The binder, an antibody Fv, covered a mixed surface on a single-stranded DNA-binding protein from Kocuria: an exposed strand, the end of a helix, the loop and strand that followed, and part of an acidic tail. Every structure and binding outcome here came from computation rather than experiment.

Target sequence: MHYLGGIVNFTPASFAGFLGSEPTVRHTNSGRTVTRLRVGVTSEYRDSAGEIRQRDTLWITCEAWGDFAERLGELSKGDPFVGIGEWRQSNWEDEQGKERSSRFVYLTGGGLNLAFGRSSAQDNTEADEEETDSPGSSTDDEQENPL

Starting design: VH: EVQLQESGPSLVKPSQTLSLTCSVTGDSIALGKFSWIRKFPGNKLEYMGYIAVSGNSYYHPSLKSRISITRDTSKNQYYLQLNSVTTEDTATYYCARDKKGYWGQGTSVTVSS VL: DIVLTQSPATLSVTPGDSVSLSCRASQSIGEQLHWYQQKSHESPRLLIKYATVLASGIPSRFSGSGSGTDFTLSINSVETEDFGMYFCQQTLSRPSTFGGGTKLEIK

A model of the two together, with the target as the first chain:
């Protein structure tokens, strides 16, 4: 608990989107599980012709640790996701000494967004997504630090 | 202990539909990825597809037009349906939670007239 | 599809020998590679997950190494129970794919 005089800077995160890739699971030298997720948040708007269009996707890199991370590793590309946590930034130097940084959400909660309901009949008709384009591929995705 | 068990016919005629059931104990099919994988004569493995935690199914592109993977969470079972089979579909079929290392014992299916 | 190429196709050894099996990916898959053993009349058995992590209950004579495109499964001092087929699997990208396998057989 923080009082006003002891308020720590805090940047909460709360979002809903879809996994843009398979979860990436790895294990640290101490054996702790770390799972990284890429979540795409795409909102809609109506254009001047009245057609529904999509905004550019906001890509959120997320990390989770421990048992929660193991459970998140069971999710799949395309799954609807809700997440809660805290925005954090990792900073490092690359092999050439250049300063690098990336922002991510340290997840404290999340899972399947049940607003997208499931049924056996509709599950039977699910088609392969075969998506090829992900705007999140940059050096910011290549974190060297275990966050 | 997690156990998976395949059941269904061992012989199917060409052009018919192959239907298999996987019964799962010791784990909930709603909480993990559950897959169908087959092994052809000659020891070649093919990942046919899986049903995700969300209930969405994802299929090998070569099978997409004729495959269906579904589940019934109340029975803790999931299913494979493969339409319009040919002799090239003769294989041993496995249900699996492959990421965790749990596989059924396999069921041999022959497609022959 | 990401193609996994395993070599050699067959490896004949005497119990007690140490061996290495190769799996090469057609593009980088990071560490998202897993190794399985399949003995005659048995289901595949997970040996190594994520390229290097020994699966639960697997003897320490098995080890995995590599990342990116080149991966190796090593068996230190092969035992008679180790003969059978060995497969690698990638799980980075759908569809998940397997290698063609290496048969480990008694010389």

Numbering is sequential along each chain. H: and L: mark the binder's heavy and light chains, and target residues have no prefix.

At the start, H:K33 formed a salt bridge with the loop residue E22, while H:R97 and H:K100 paired with E74 on the helix. CDR-H2 lay against S76, K77, D79 and L112, and the light chain rested on the strand from T24 to H27.

## Mutant 1: CDR-H3 and CDR-L1

The replacements were K to P at position H:99, K to R at H:100 and E to Y at L:31. According to the prediction, they made the binder better at holding the target, and all were carried forward.

As the binder shifted, H:P99 gave up the lysine's hydrogen bond to the G73 backbone. H:R100 kept the E74 salt bridge and added a hydrogen bond to the E70 backbone, and L:Y31 lay against R26, where glutamate had found no stable partner. Proline may have stiffened the loop, but this mutant alone could not apportion the credit.

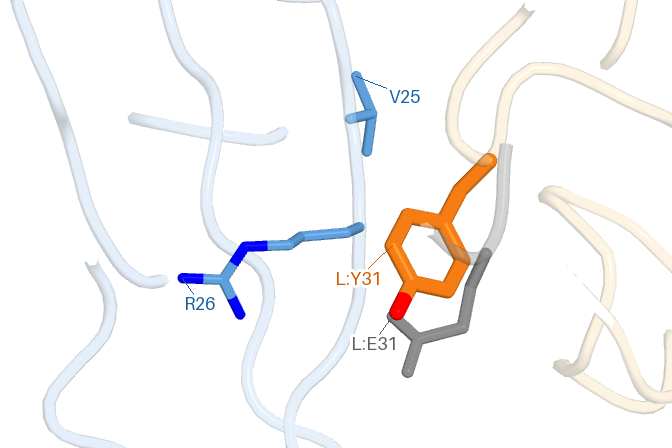
E to Y at L:31 near V25 and R26, with the old side chain gray, the new one orange and target residues blue. Only one of the repeated predictions is pictured each time, with dashes for its possible hydrogen bonds; some don't hold up in repeat predictions, and the text doesn't count them.

## Mutant 2: CDR-L2

With Y to R at position L:50, predicted affinity fell far below that of the best design so far.

The tyrosine had rested against V25 and H27, and with arginine the complex could not be modelled reliably. A flat ring probably suited this strand better than a flexible cation, especially beside the positive R26.

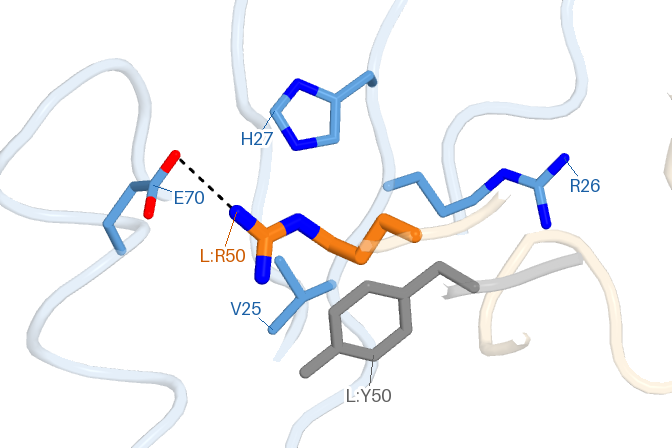
Y to R at L:50, with V25, R26, H27 and E70.

## Mutant 3: CDR-H1

After L to Y at position H:31, the complex was expected to form less readily.

Both side chains merely grazed E74. The binder shifted without the larger ring gaining a partner, and the contacts did not explain the decline.

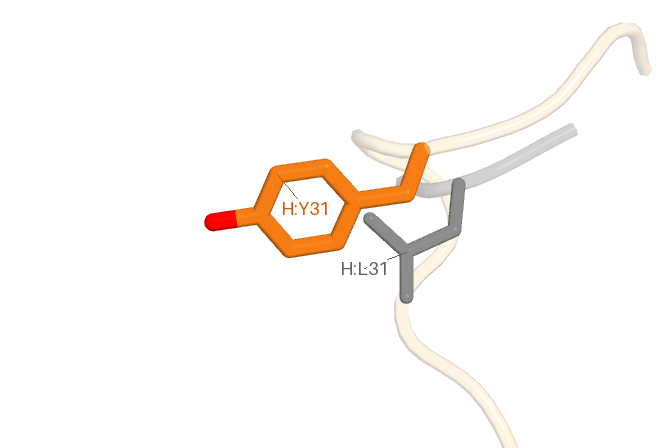
L to Y at H:31, with no target residue near enough to draw.

## Mutant 4: CDR-L1 and CDR-L3

Y to N at position L:31 and R to K at L:94 left the binder much worse at holding the target, according to the prediction.

L:Y31 had leaned on R26, and L:R94 had paired with E22 and hydrogen-bonded to the K77 backbone. No dependable arrangement emerged for the mutant. Asparagine lacks the ring and lysine has fewer hydrogen-bond donors than arginine, but neither replacement could be blamed alone.

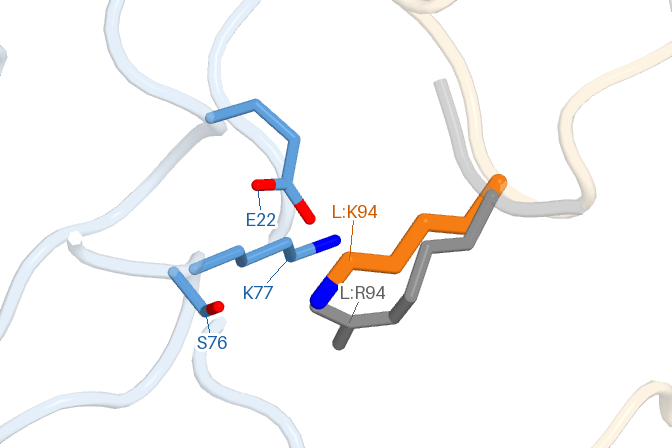
R to K at L:94, laid onto the earlier pose, with E22, S76 and K77.

## Mutant 5: CDR-H2

For N to H at position H:56, predicted affinity hardly departed from that of the best design so far.

Asparagine had brushed R118 and S119, whereas histidine settled against R118. A closer fit to this loop residue apparently added little, and the replacement was not kept.

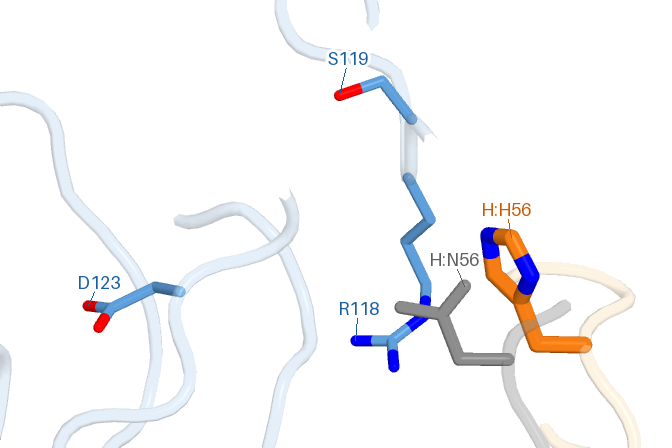
N to H at H:56, with R118, S119 and D123.

## Mutant 6: CDR-H3 and CDR-L1

With R to K at position H:100 and Y to E at L:31, the complex was expected to form about as readily.

The E74 salt bridge survived, but the bond to E70 disappeared and L:E31 only skimmed V25 and R26. In the shifted complex, H:K33 also lost contact with E74 and L75. These reversions left H:P99 as the sole difference from the start, suggesting that proline had supplied most of the gain in mutant 1. H:R100 and L:Y31 stayed in the best design so far.

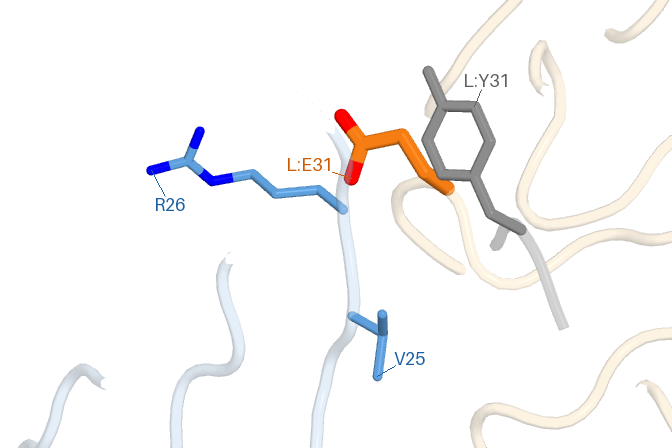
Y to E at L:31, with V25 and R26.

## Mutant 7: CDR-H1

According to the prediction, G to W at position H:32 made the binder far worse at holding the target.

The glycine had sat just within reach of E74, and tryptophan left the binder's placement uncertain. There was probably no room for an indole beside the helix, or the loop needed glycine's backbone freedom.

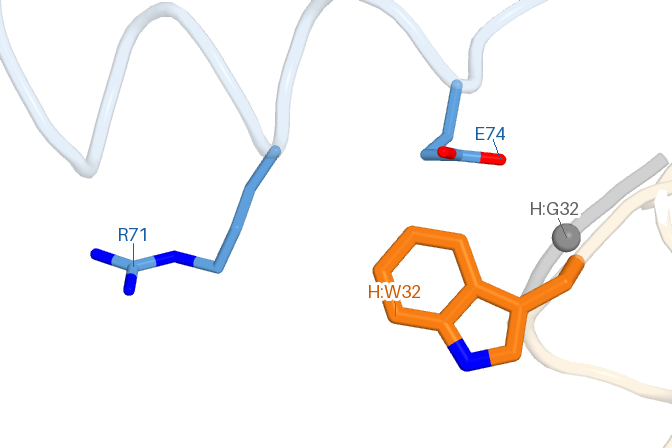
G to W at H:32, with R71 and E74.

## Mutant 8: CDR-L1 and CDR-L2

Q to T at position L:32, together with V to N at L:53, brought a large decline in predicted affinity.

L:Q32 had lain against T24 and hydrogen-bonded to the V25 backbone, while L:V53 had touched H27. The mutant gave no trustworthy complex. Threonine may have been too short to reach the strand and asparagine too polar to stand in for valine, though their effects were not separated.

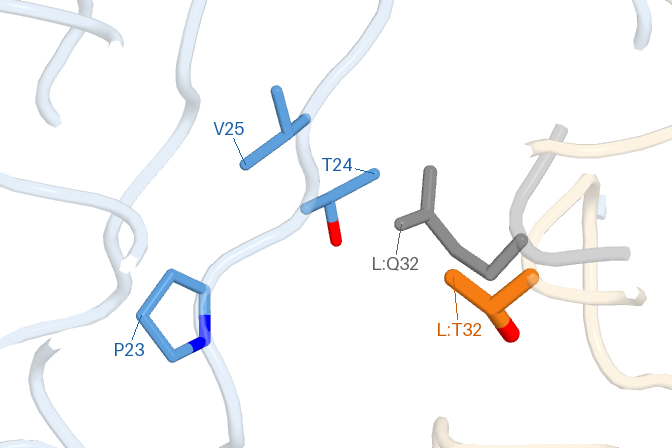
Q to T at L:32, with P23, T24 and V25.

## Mutant 9: CDR-L3

After R to W at position L:94, the complex was predicted to form less readily.

Arginine's links to E22 and the K77 backbone gave way to a hydrogen bond with E129. The binder moved, gaining contacts with A127 and E129 in the tail but losing the hydrogen bond from H:Y50 to S76 and the contact of H:V53 with E74. Accommodating the bulky ring may have cost more than the tail repaid.

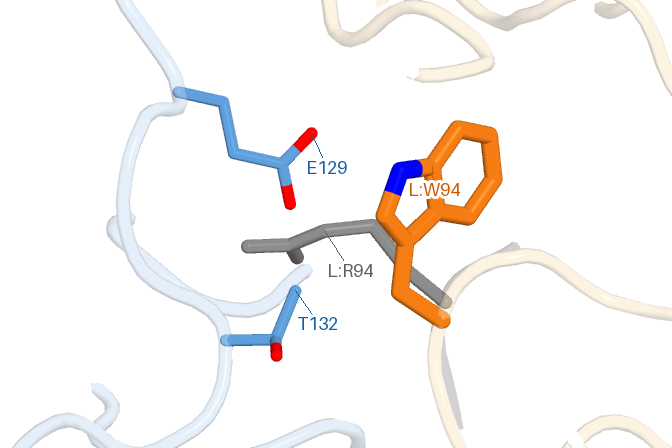
R to W at L:94, with the old binder laid onto the new pose, near E129 and T132.

## Mutant 10: CDR-H2

According to the prediction, S to T at position H:57 made the binder better at holding the target, and it was carried forward.

Serine had grazed D123, and threonine had no lasting partner, so the effect seemed indirect. The binder resettled with H:P99 against G73 and E74. H:K33 left E74 and L75 and hydrogen-bonded to S76, as H:Y50 lost its own bond there. The branched side chain may have altered how CDR-H2 sat.

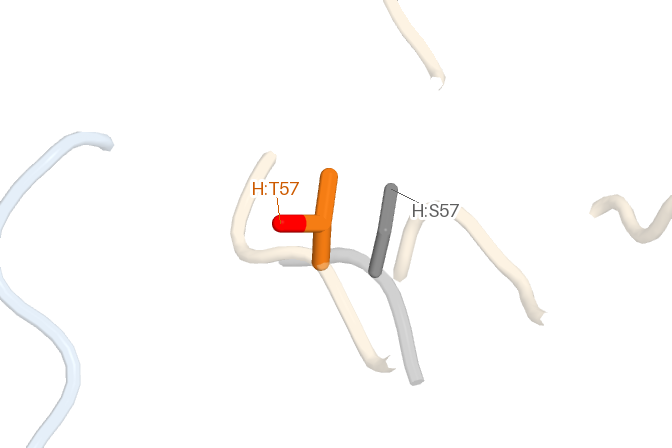
S to T at H:57, with no target residue close enough to draw.

## Mutant 11: CDR-H2

V to M at position H:53 and N to L at H:56 raised predicted affinity above that of the best design so far. Both were kept.

Valine had been in marginal contact with E74, D79 and L112, whereas methionine fitted against E74 and L75. Leucine exchanged asparagine's scattered, glancing contacts for a seat on G78, where the absent side chain leaves backbone accessible. The binder shifted, and the H:L31 backbone gained a hydrogen bond to R71, although H:R97 and H:R100 also approached that positive charge. Better nonpolar packing plausibly explained the pair's gain.

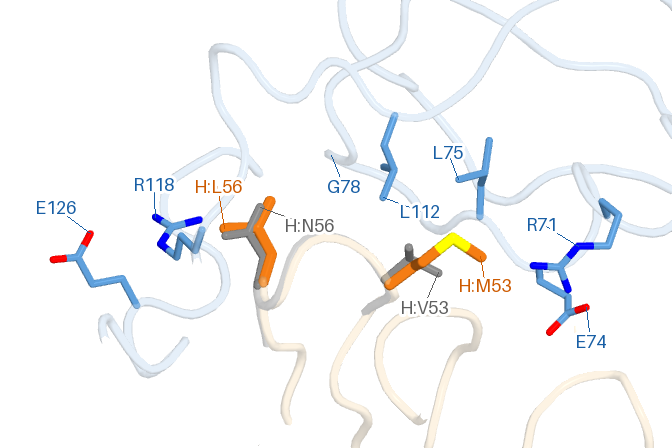
V to M at H:53 and N to L at H:56, with the old binder laid onto the new pose, near residues including E74, L75 and G78.

## Mutant 12: CDR-H1 and CDR-L1

With K to R at position H:33 and Q to N at L:32, the complex was expected to form far less readily.

H:R33 kept the bonds to E22 and S76 and added one to the L75 backbone, and new contacts appeared along the tail. The shorter L:N32, however, lost T24 and the V25 backbone hydrogen bond. Together with mutant 8, this suggested that glutamine's reach mattered, although L:32 was never changed alone.

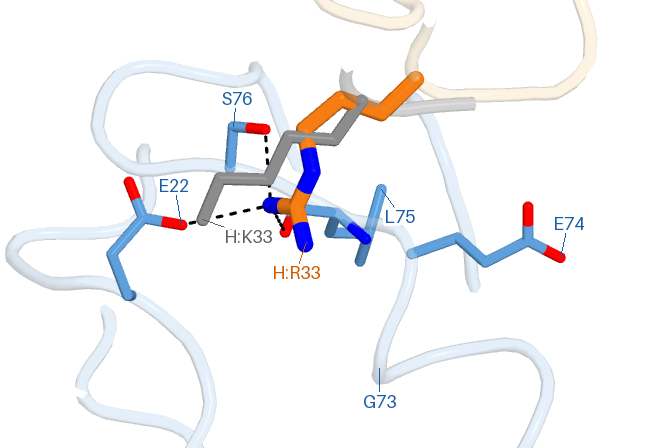
K to R at H:33, with E22 and G73 through S76.

## Mutant 13: CDR-H2 and CDR-H3

The replacements were Y to F at position H:50, Y to L at H:58 and P to V at H:99. The prediction left the binder much worse at holding the target.

Phenylalanine lacked the hydroxyl that had bonded to E22, leucine replaced a ring resting on E131, and valine displaced the proline lying against G73 and E74. The complex could not be modelled with confidence, and any of these changes might have been responsible.

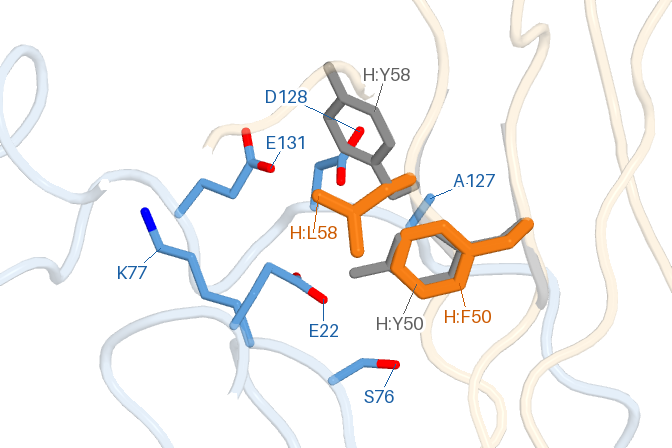
Y to F at H:50 and Y to L at H:58, laid onto the earlier pose, near residues including E22, S76 and E131.

## Mutant 14: CDR-H2 and CDR-L3

Y to G at position H:59 and R to G at L:94 left predicted affinity about level with the best design so far, and neither was kept.

H:59 had no stable partner before or after. L:94 lost its salt bridges to E22 and E131, but also escaped the like charge of K77. The binder shifted and lost its bond to R71. Attraction and repulsion may have roughly cancelled, so the arginine looked dispensable in this setting, despite mutants 4 and 9.

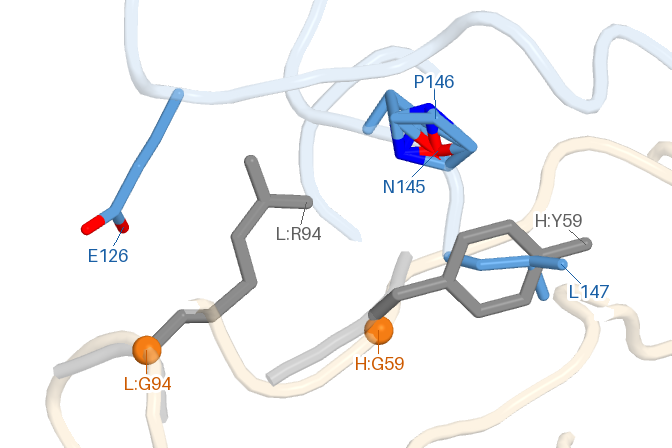
R to G at L:94 and Y to G at H:59, with the old binder laid onto the new pose, near E126, N145, P146 and L147.

## Mutant 15: CDR-H2

After G to A at position H:55, the complex was predicted to form about as readily.

The added methyl touched R118, where glycine had made no lasting contact. As in mutant 5, meeting R118 brought no evident benefit, and the replacement was dropped.

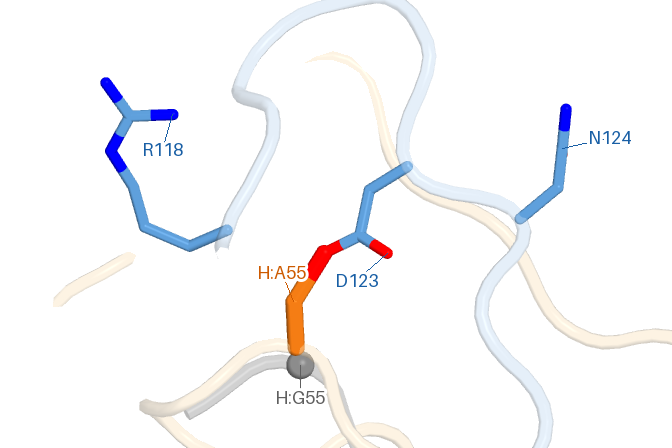
G to A at H:55, with R118, D123 and N124.

## Mutant 16: CDR-H2

M to H at position H:53, G to K at H:55 and T to Q at H:57 made the binder far worse at holding the target, according to the prediction.

No reliable complex emerged. Histidine replaced the methionine lying against E74 and L75, lysine put bulk and positive charge near R118, and glutamine replaced a threonine that had only skirted the tail. Lost packing, crowding or repulsion could each have contributed.

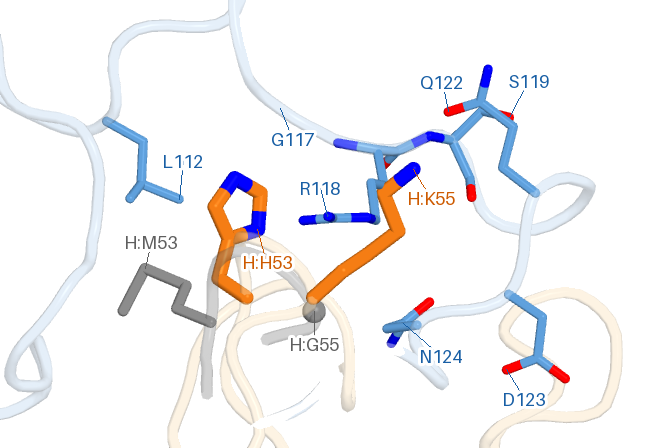
M to H at H:53 and G to K at H:55, laid onto the earlier pose, near residues including L112, R118 and D123.

## Mutant 17: CDR-H1 and CDR-L1

K to E at position H:33, with I to E at L:29, caused a steep decline in predicted affinity.

H:K33 had bonded to E22 and S76, and the mutant could not be placed with any certainty. Glutamate there would probably repel E22. L:I29 had no steady partner on the target, but a charge at that position might also have disturbed its own loop.

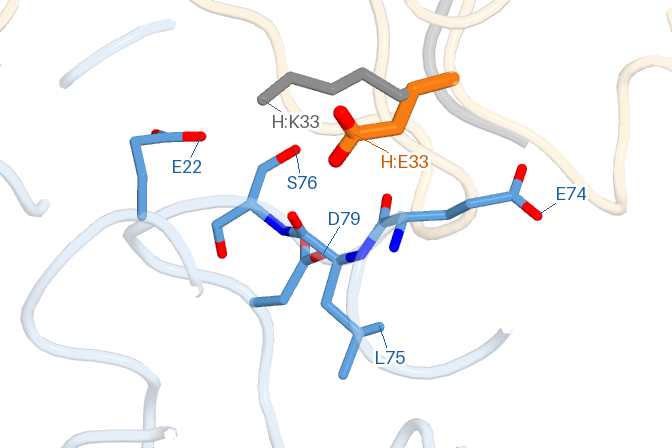
K to E at H:33, laid onto the earlier pose, with E22, E74, L75, S76 and D79.

## What the target asked of a binder

The best design overall was mutant 11, predicted to bind far better than the start, with a confidently modelled interface. It carried the replacements H:M53, H:L56, H:T57, H:P99, H:R100 and L:Y31.

Final design: VH: EVQLQESGPSLVKPSQTLSLTCSVTGDSIALGKFSWIRKFPGNKLEYMGYIAMSGLTYYHPSLKSRISITRDTSKNQYYLQLNSVTTEDTATYYCARDPRGYWGQGTSVTVSS VL: DIVLTQSPATLSVTPGDSVSLSCRASQSIGYQLHWYQQKSHESPRLLIKYATVLASGIPSRFSGSGSGTDFTLSINSVETEDFGMYFCQQTLSRPSTFGGGTKLEIK

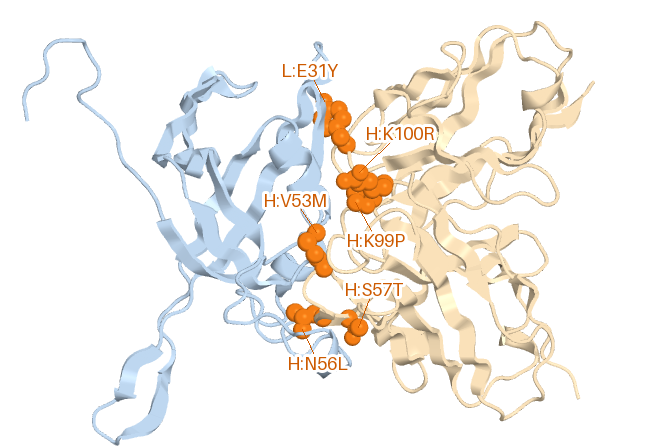
The whole final complex, with the target pale blue, the binder pale orange and side chains that differ from the start as orange spheres.

The predictions favored positive side chains facing the target's glutamates: H:K33 at E22, supported by the H:Y50 hydroxyl, and H:R97 with either arginine or lysine at H:100 facing E74. They favored nonpolar residues along G73 to G78, namely proline at H:99 and the pairing of methionine at H:53 with leucine at H:56. Threonine at H:57 appeared to help indirectly. On the strand from T24 to H27, they favored tyrosine at L:50 and, less certainly, a glutamine at L:32 long enough to reach the V25 backbone.

Extra contact with R118 or the tail brought no clear predicted reward. The predictions argued against large rings at H:31, H:32 and L:94 and against arginine at L:50. With the caution due to combined replacements, they also argued against shortening L:32 or placing a negative charge opposite E22.